The site addressed here sets a mixed chemical problem. It is a largely helical surface on which several large, greasy side chains, tryptophans above all, lie close to charged and polar groups. A binder has to cover the hydrophobic part without leaving its own polar groups poorly matched at the edges.

The target was a RiboL-PSP-HEPN domain-containing protein from Mycobacterium, and the binder a minibinder of 69 residues. Every structure and every effect on binding described below was computed, not measured, so whether any of these designs truly binds is unknown.

Target sequence: MINRTLAGHTEALRALSNRDMERRRRLRPDVDRVQLQRQATLVRFVSIAEAFVVERLTDRVGSWADGTSEHVQGMWSSEVIKAIATWEKLKEQYKQWLNVNDSALWRPMIGLTQVRNAVAHGLGVLTKMQLQPRSYQRTIGMLREIGISPDTDHRIVLSDEDIRNAARICREFVAALDMQTLAAAGD

Starting binder sequence: MKKKKKKKELKKFVKELLRFALKMKRKPPKLSDKNILKLIESLVKDYIEDPEIFEITLEMIEKLYKKLR

Structure prediction before any mutation:
């Protein structure tokens, strides 16, 4: 169901982008509306994958404290809230709580979150946090692995191929995570 | 006096957490001993600020878990 929803959403956004591209360039050449639409589409892909990953974790572990004291239930609720706070915490808790040990599963998706961060917080340019010497090589490495190279001004310019690849990464992540959490439940 | 009361409350608290943890050993996905102890440590970390009491609590958890598992 989620894969069909992501595929349908991706197809609709691609069709809308392509239909409007030539007309808008003629009318307003000083505003790159195609780039803005690509950015919005990529942010939406990441948001859909985030909603899935959070919902799957909470559905699997939310009832673990049932039948315990109110105190233990509150402690567990707080622990689950911490687990969904960042992608790194999600990855770690899937490993520890659900036996999802495939680090290659997470890396392309975490790379896409770096693009989302630049779009959402840097207006398409790598943020000050991403440009720090400690983070820069890791960030550039993750972006290169998903086919994205910022320009000399650290700006990310998205192509239609980048959007198709982002859709594929999100779709494959959701499908693989779904399968791996079913396999863990069979233990 | 105050120290003795804290130790009794701490043991009760640890036993509650271990009851929760042993449930997770039996139910799918059936957590390993390592992951159960990591889970308990994470829960306790938010509730115990004194590093000496925290270490005593971890020792208590390990001892009681070995007896109950």
């Amino acid at each position: 169901m989620i894969n069909r929803t992501l595929a349908g959403h991706t197809e609709a956004l691609r069709a809308l982008s392509n239909r409007d591209m030539e007309r808008r360039r003629r009318l307003r050449p000083d505003v790159d509306r195609v780039q803005l639409q690509r950015q919005a589409t990529l942010v939406r892909f990441v948001s859909i994958a985030e909603a899935f990953v959070v919902e799957r974790l909470t559905d699997r572990v939310g009832s673990w404290a049932d039948g315990t004291s109110e105190h233990v239930q509150g402690m567990w609720s707080s622990e689950v809230i911490k687990a969904i706070a960042t992608w790194e915490k999600l990855k770690e808790q899937y490993k520890q709580w659900l036996n999802v040990n495939d680090s290659a599963l997470w890396r392309p998706m975490i790379g896409l979150t770096q693009v989302r961060n630049a779009v959402a917080h840097g207006l398409g340019v790598l943020t000050k946090m991403q440009l720090q010497p400690r983070s820069y090589q890791r960030t550039i490495g993750m972006l290169r692995e998903i086919g994205i190279s910022p320009d000399t001004d650290h700006r990310i310019v998205l192509s239609d191929e980048d959007i198709r690849n982002a859709a594929r990464i999100c779709r494959e992540f959701v499908a693989a995570l779904d399968m791996q959490t079913l396999a863990a439940a069979g233990d | 006096m105050k120290k003795k009361k804290k130790k009794k409350e701490l043991k009760k608290f640890v036993k509650e957490l271990l009851r929760f943890a042993l449930k997770m050993k039996r139910k799918p996905p059936k957590l390993s001993d390592k992951n159960i102890l990591k889970l308990i440590e994470s829960l306790v970390k938010d509730y115990i600020e004194d590093p000496e009491i925290f270490e005593i609590t971890l020792e208590m958890i390990e001892k009681l878990y070995k007896k109950l598992r």

In the starting model, binder helix 1 placed Phe20 against target residues Trp64, Ala65, Thr68, Val72 and Trp76, while Phe13 and Leu17 covered Met75. Helix 2 contributed Leu39 and Leu43 to the hydrophobic contact, and its Asp46 formed a salt bridge with target Lys82. The loop between these helices lay near Trp64, Leu98 and Ala185. This design was the first current lead.

Now, when it came to proline in place of Leu17 together with leucine in place of Ser42, predicted binding to the target got much worse, and the starting design remained the current lead. Leu17, in helix 1, had packed on target Met75, and Ser42, in helix 2, had hydrogen-bonded to target Glu79. The model gave no reliable pose for the variant, so its new contacts could not be read. Proline fits poorly within a helix, which may have contributed.

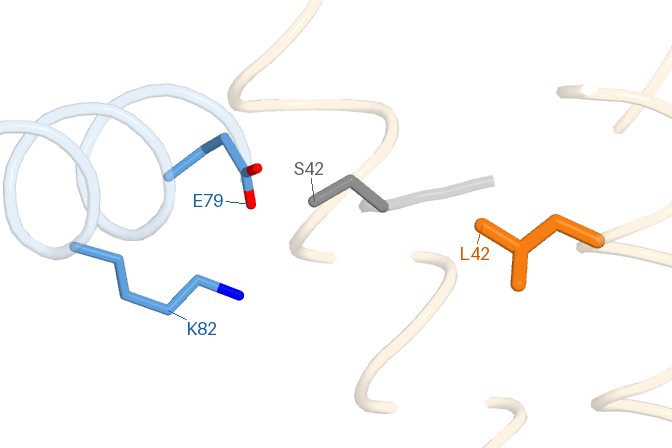
Leucine in place of Ser42, laid onto the earlier design's pose, with the old side chain in gray, the new one in orange and target residues Glu79 and Lys82 in blue. Each close-up shows one of several predicted models, with close polar atoms joined by dashes; some don't hold up in repeat predictions, and the text doesn't count them.

When introduced into this binder, isoleucine in place of Met24 improved predicted binding to the target, and the variant became the current lead. Residue 24, in helix 1, lay against target Trp64 before and after. Pro29 gained contact with target Asn99 but left Trp64, as did Leu31, and Lys23 lost its hydrogen bond to the Trp64 backbone. The contacts alone do not explain the gain.

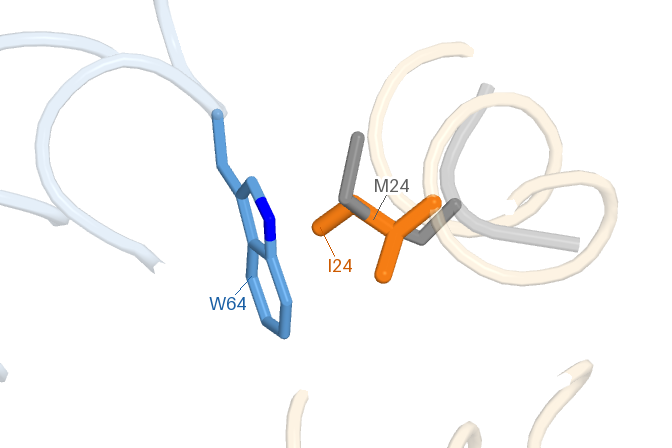
Isoleucine in place of Met24, shown with target residue Trp64.

Our calculations indicated that leucine in place of Phe20 with tyrosine in place of Asn35 strongly disfavored complex formation with the target, so the Ile24 design stayed the current lead. Phe20 had covered Trp64, Ala65, Thr68, Val72 and Trp76 of the target, whereas Asn35, in helix 2, made only light contact with Lys95, Gln96 and Asn99. No dependable pose emerged. Leucine is smaller than phenylalanine and not aromatic, so it may have filled this site less well.

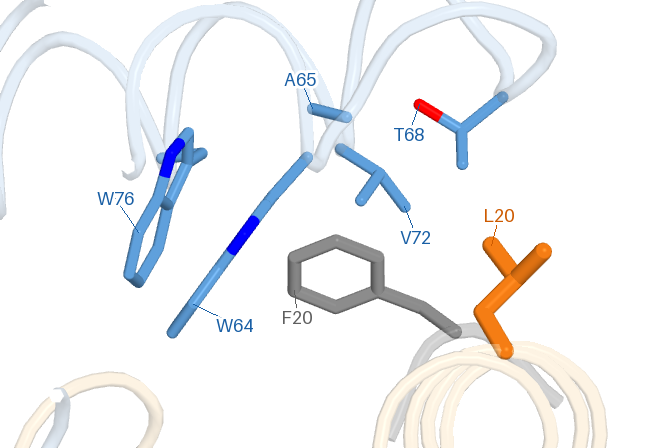
Leucine in place of Phe20, laid onto the earlier design's pose, with target residues Trp64, Ala65, Thr68, Val72 and Trp76.

The next step combined asparagine in place of Leu17, aspartate in place of Pro28 and leucine in place of Lys38; in the model, the change seemed to hurt binding severely, and the current lead was kept. Leu17 had packed on target Met75 and the loop residue Pro28 on target Ala185, while Lys38, in helix 2, came only lightly near Glu92 and Gln96. The variant's contacts could not be trusted. Polar groups at positions 17 and 28 may have suited these hydrophobic neighbors poorly.

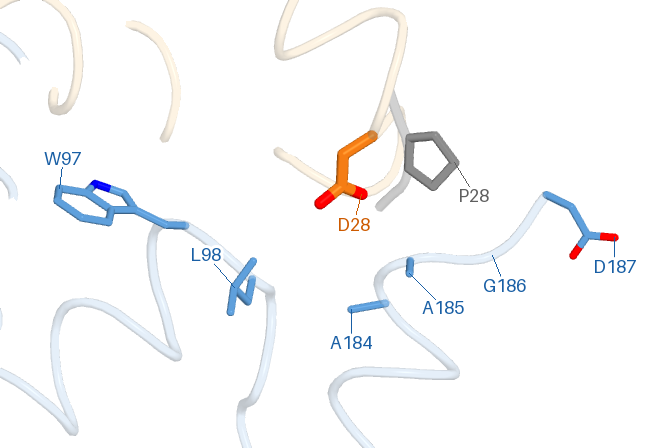
Aspartate in place of Pro28, laid onto the earlier design's pose, with target residues Trp97, Leu98, Ala184, Ala185, Gly186 and Asp187.

After aspartate replaced Lys23, phenylalanine replaced Pro28 and histidine replaced Lys38, the binder showed a large predicted loss in affinity relative to the current lead, which was retained. Lys23, in helix 1, had hydrogen-bonded to the backbone of target Asp66; Pro28 had touched Ala185, and Lys38 had made only light contact. The modelled pose was again unreliable. A negative charge at position 23 would probably be unwelcome near target Asp66, but the three mutations were not separated.

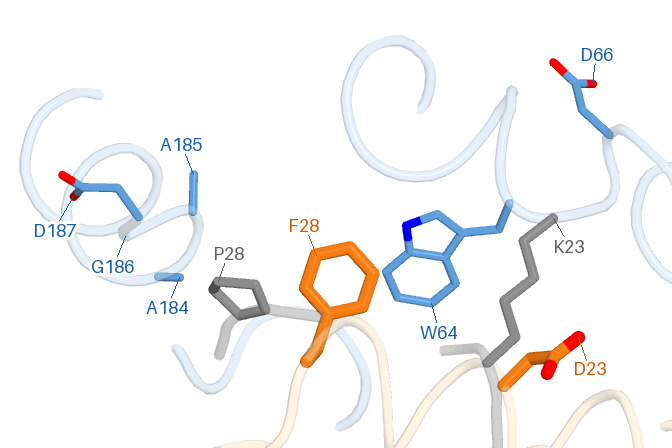
Phenylalanine in place of Pro28 and aspartate in place of Lys23, laid onto the earlier design's pose, with target residues Trp64, Asp66, Ala184, Ala185, Gly186 and Asp187.

Leucine in place of Phe20 and threonine in place of Ser42 left the hold of the binder on the target, by prediction, far looser than that of the current lead, which therefore stood. Phe20 had its broad contact around Trp64 and Trp76, and Ser42 its hydrogen bond to target Glu79. What replaced them could not be read with confidence. Since threonine keeps a hydroxyl group, the loss of the aromatic ring is the likelier culprit, though this remains an inference.

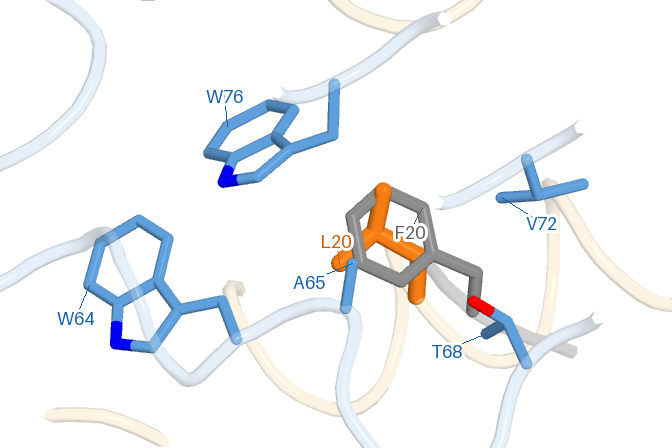
Leucine in place of Phe20, with target residues Trp64, Ala65, Thr68, Val72 and Trp76.

Now, when it came to tyrosine in place of Lys23 and asparagine in place of Ser42, predicted binding to the target stayed about where it was, and the current lead was not replaced. Lys23 gave up its hydrogen bond to the Asp66 backbone, but Tyr23 packed on target Trp64, and binder Lys27 did so too. Asn42 merely grazed Glu79, where Ser42 had hydrogen-bonded. The new aromatic contact may have offset the lost polar ones.

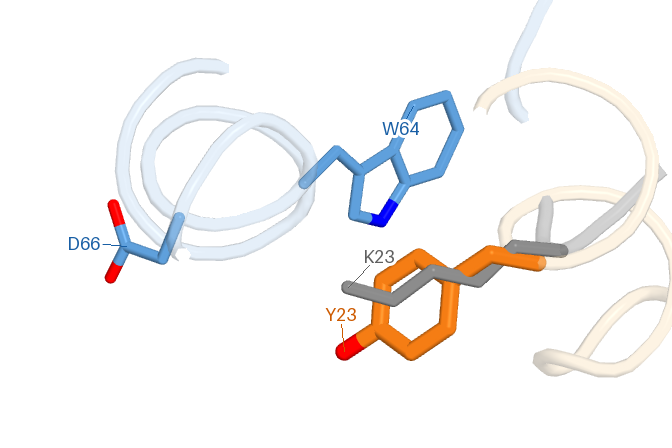
Tyrosine in place of Lys23, with target residues Trp64 and Asp66.

When introduced into this binder, glutamate in place of Asp50 severely impaired predicted binding to the target, and the current lead was unchanged. Asp50 sat in a loop and had no steady contact with the target. The variant gave no reliable pose, and the interface offers no explanation for so large an effect from a mutation that preserved the charge.

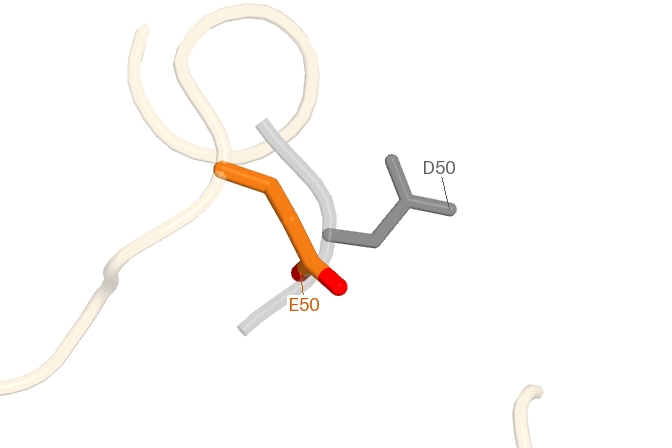
Glutamate in place of Asp50, with no target residue close enough to be drawn.

Our calculations indicated that leucine in place of Phe20 with glutamine in place of Glu55 strongly disfavored complex formation with the target, leaving the current lead in place. Phe20 had covered the Trp64 to Trp76 surface, whereas Glu55, in helix 3, had no steady target contact. The variant's pose was too uncertain to interpret. The lost aromatic bulk at position 20 offers the more direct explanation, but position 55 cannot be excluded.

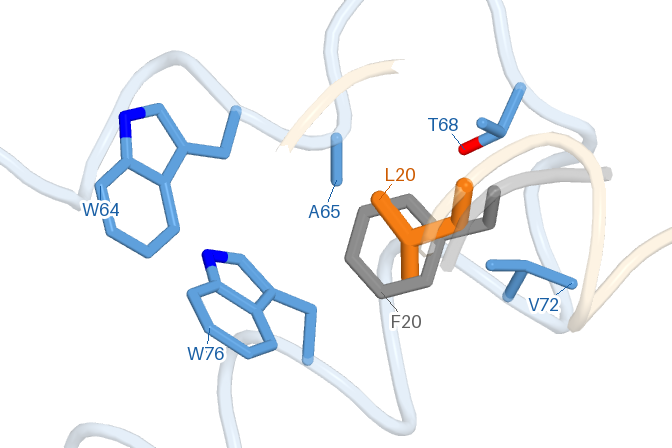
Leucine in place of Phe20, with target residues Trp64, Ala65, Thr68, Val72 and Trp76.

The paired change of isoleucine for Leu39 and histidine for Tyr47, both in helix 2, seemed to help binding in the model, and the variant became the current lead. Leu39 had packed on target Trp76; Ile39 reached both Trp76 and Trp97. Tyr47 had hydrogen-bonded to His71 and packed on His71 and Met75, which His47 only brushed. Lys27 and Leu31 gained contact with Trp64, while Leu43 lost Trp76. Wider hydrophobic contact with the tryptophans may have outweighed the losses.

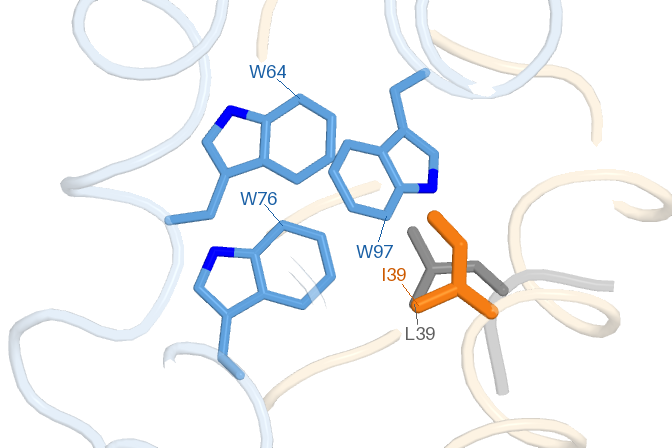
Isoleucine in place of Leu39, with target residues Trp64, Trp76 and Trp97.

After valine replaced Phe13 and alanine replaced Phe20, both in helix 1, the binder showed a large predicted loss in affinity relative to the current lead, which was carried on. Phe13 had packed on target His71 and Met75, and Phe20 on Trp64, Ala65, Val72 and Trp76. No trustworthy pose was obtained. Both replacements are much smaller than phenylalanine and probably left hydrophobic surface uncovered.

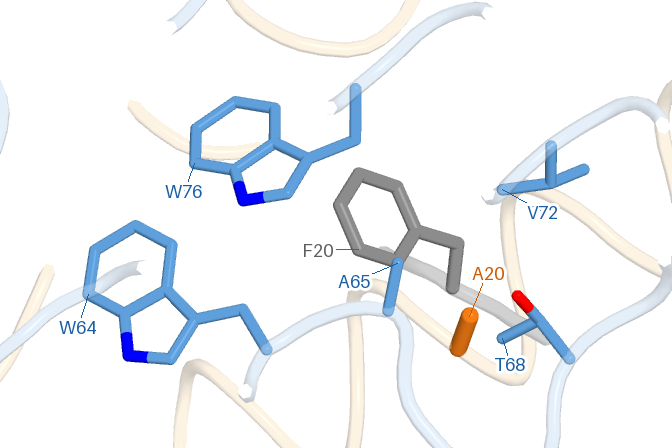
Alanine in place of Phe20, laid onto the earlier design's pose, with target residues Trp64, Ala65, Thr68, Val72 and Trp76.

Aspartate in place of Glu16, proline in place of Leu17 and glutamate in place of Asp46 left the predicted hold of the binder on the target far looser than before, and the current lead survived. Glu16 had hydrogen-bonded to target Ser69 and packed on Val72, Leu17 had lightly touched Val72 and Met75, and Asp46 had bridged to Lys82 despite nearby Glu79. The new contacts were not resolved. Proline within helix 1 is a plausible cause, but the mutations were not tested apart.

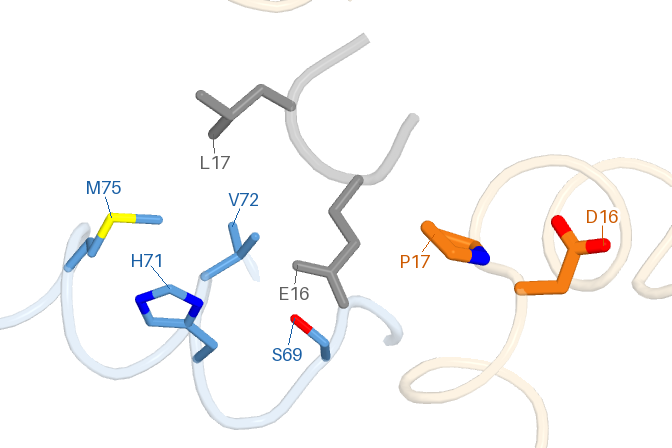
Aspartate in place of Glu16 and proline in place of Leu17, laid onto the earlier design's pose, with target residues Ser69, His71, Val72 and Met75.

Now, when it came to leucine in place of Phe13 and methionine in place of Leu43, predicted binding to the target got better, and this pair entered the current lead. Leu13 kept the contact with target Met75 but gave up His71. In helix 2, Met43 held Met75 and Glu79 and added Trp76. Methionine's longer side chain may have allowed that extra contact, though the two mutations share the credit.

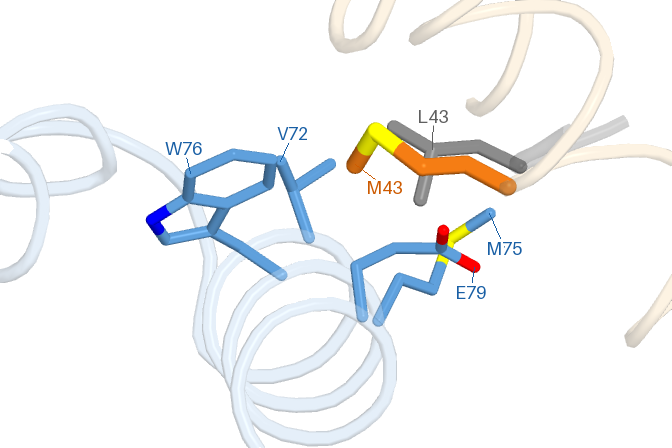
Methionine in place of Leu43, with target residues Val72, Met75, Trp76 and Glu79.

When introduced into this binder, glycine in place of Phe20, phenylalanine in place of Ile24 and tyrosine in place of His47 severely impaired predicted binding to the target; the current lead was kept. Here the new contacts were readable. Gly20 only skimmed Trp64, having lost the rest of Phe20's surface. Phe24 still packed on Trp64, and Tyr47 touched His71 as well as Met75. Glu16 gained a hydrogen bond to the Ser69 backbone, but Asn35 lost its bond to the Gln96 backbone, and Pro28 and Pro29 left Ala185 and Ala184. Glycine's lack of a side chain probably mattered most.

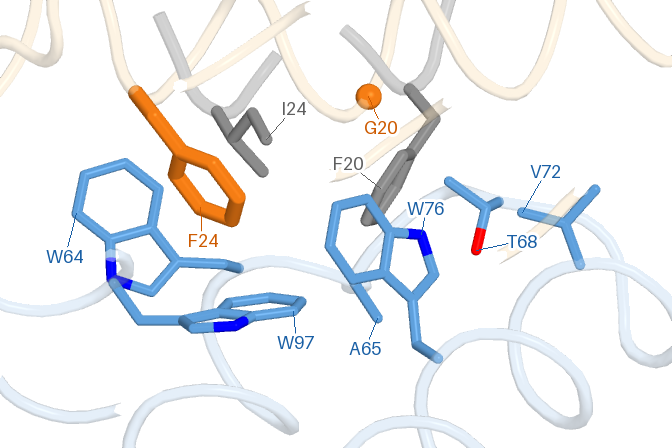
Glycine in place of Phe20 and phenylalanine in place of Ile24, with target residues Trp64, Ala65, Thr68, Val72, Trp76 and Trp97.

Our calculations indicated that leucine in place of Arg19, glycine in place of Ile24 and leucine in place of Pro28 strongly disfavored complex formation with the target, so the current lead did not change. Ile24 had packed on target Trp64 and Pro28 on Ala185; Arg19 had no steady contact. The resulting pose was not dependable. Glycine at position 24 could not have replaced isoleucine's hydrophobic cover, which may be part of the reason.

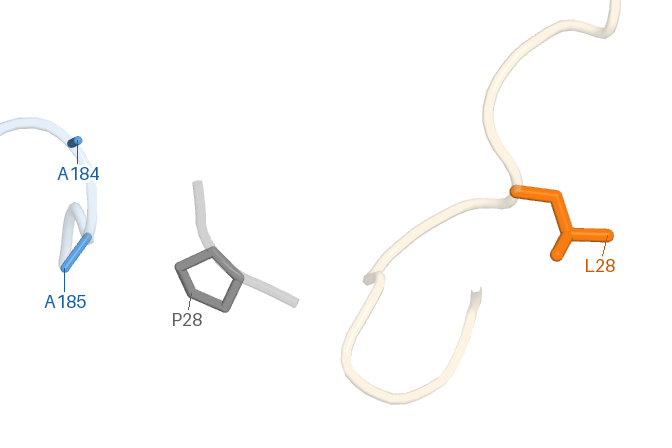
Leucine in place of Pro28, laid onto the earlier design's pose, with target residues Ala184 and Ala185.

The combined change of leucine for Pro28, phenylalanine for Leu31 and aspartate for Asn35 seemed to hurt binding in the model, plainly though not drastically, and the current lead stayed. Leu28 moved from Ala185 to Trp64, and Phe31 exchanged Trp64 for Gln96 while keeping Trp97. Asp35 lost the hydrogen bond that Asn35 had made to the Gln96 backbone, and Pro29 lost Leu98 and Ala184. Replacing a neutral amide with a charged carboxylate may explain the lost bond.

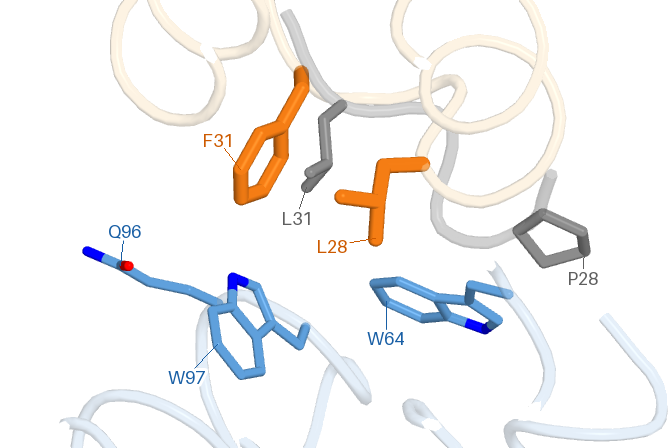
Phenylalanine in place of Leu31 and leucine in place of Pro28, with the old binder laid onto the new pose and target residues Trp64, Gln96 and Trp97.

After leucine replaced Pro29, glutamine replaced Asn35 and asparagine replaced Ser42, the binder showed a predicted gain in affinity over the current lead and took its place. Leu29 kept Leu98 and Ala184 and added Trp64. Gln35 retained the hydrogen bond to the Gln96 backbone and gained one to Asn99. Asn42 only grazed Glu79, losing Ser42's hydrogen bond, and Pro28 left Ala185. Added hydrophobic and polar contacts from positions 29 and 35 may have outweighed these losses.

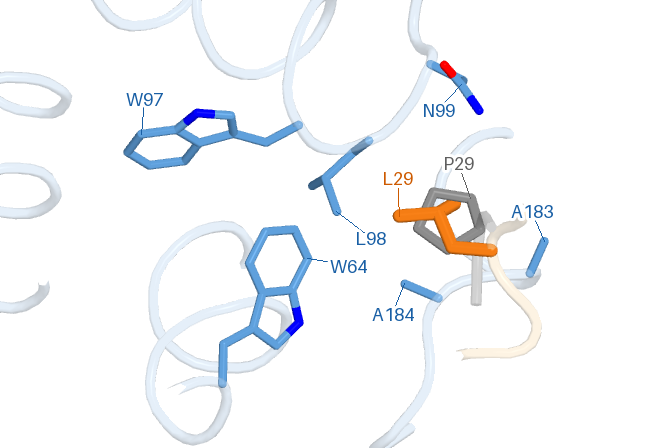
Leucine in place of Pro29, with target residues Trp64, Trp97, Leu98, Asn99, Ala183 and Ala184.

Leucine in place of Phe20, asparagine in place of Leu29 and glutamate in place of Asp46 left the predicted hold of the binder on the target far looser than that of the current lead, which was retained. Leu20 kept Trp64, Ala65 and Trp76 but lost Thr68 and Val72. Asn29 touched only Trp97, whereas Leu29 had covered Trp64, Leu98 and Ala184. Glu46 preserved the salt bridge to Lys82, and the bond from Gln35 to the Gln96 backbone disappeared. Reduced hydrophobic cover at positions 20 and 29 is the likeliest reason.

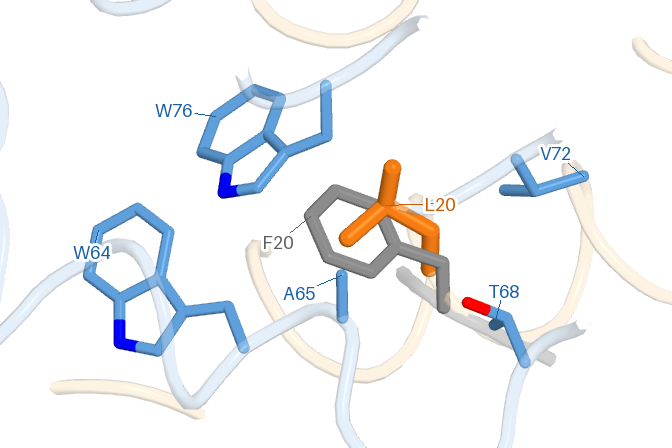
Leucine in place of Phe20, with target residues Trp64, Ala65, Thr68, Val72 and Trp76.

The best design overall was therefore the one carrying Leu13, Ile24, Leu29, Gln35, Ile39, Asn42, Met43 and His47, with a large predicted improvement over the starting binder.

Final binder sequence: MKKKKKKKELKKLVKELLRFALKIKRKPLKLSDKQILKIIENMVKDHIEDPEIFEITLEMIEKLYKKLR

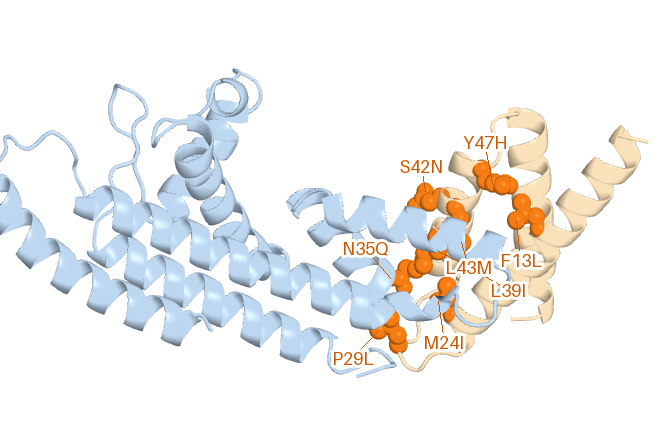
The whole final complex, with the target in pale blue, the binder in pale orange and the side chains that differ from the start as orange spheres.

Taken together, the predictions favor a binder that covers the target's tryptophans with well-sized hydrophobic groups and places polar groups selectively around them. Position 20 carried the clearest demand: phenylalanine spanned Trp64 to Trp76, and every variant with leucine, alanine or glycine there fared far worse, although always alongside other mutations. Position 17 appeared to want leucine near Val72 and Met75, with proline and asparagine best avoided. Isoleucine suited position 24 against Trp64, the only gain here traceable to a single mutation.

Elsewhere the evidence came from combinations. Leucine at 13, isoleucine at 39 and methionine at 43 accompanied gains along Met75, Trp76 and Trp97. In the loop, leucine at 29 was favored over asparagine, while replacements of Pro28 always accompanied losses. At position 35, a neutral amide that could hydrogen-bond to the Gln96 backbone looked preferable to aspartate or tyrosine, and glutamine also reached Asn99. Lysine at 23 suited the backbone near Asp66; tyrosine was tolerated in one pairing, but aspartate appeared in a much weaker variant. Asp46 was best left to pair with Lys82, since glutamate brought no demonstrated benefit. The hydrogen bond from Ser42 to Glu79 seemed dispensable when asparagine replaced serine. Finally, the unexplained loss from changing Asp50 advises caution even away from the interface.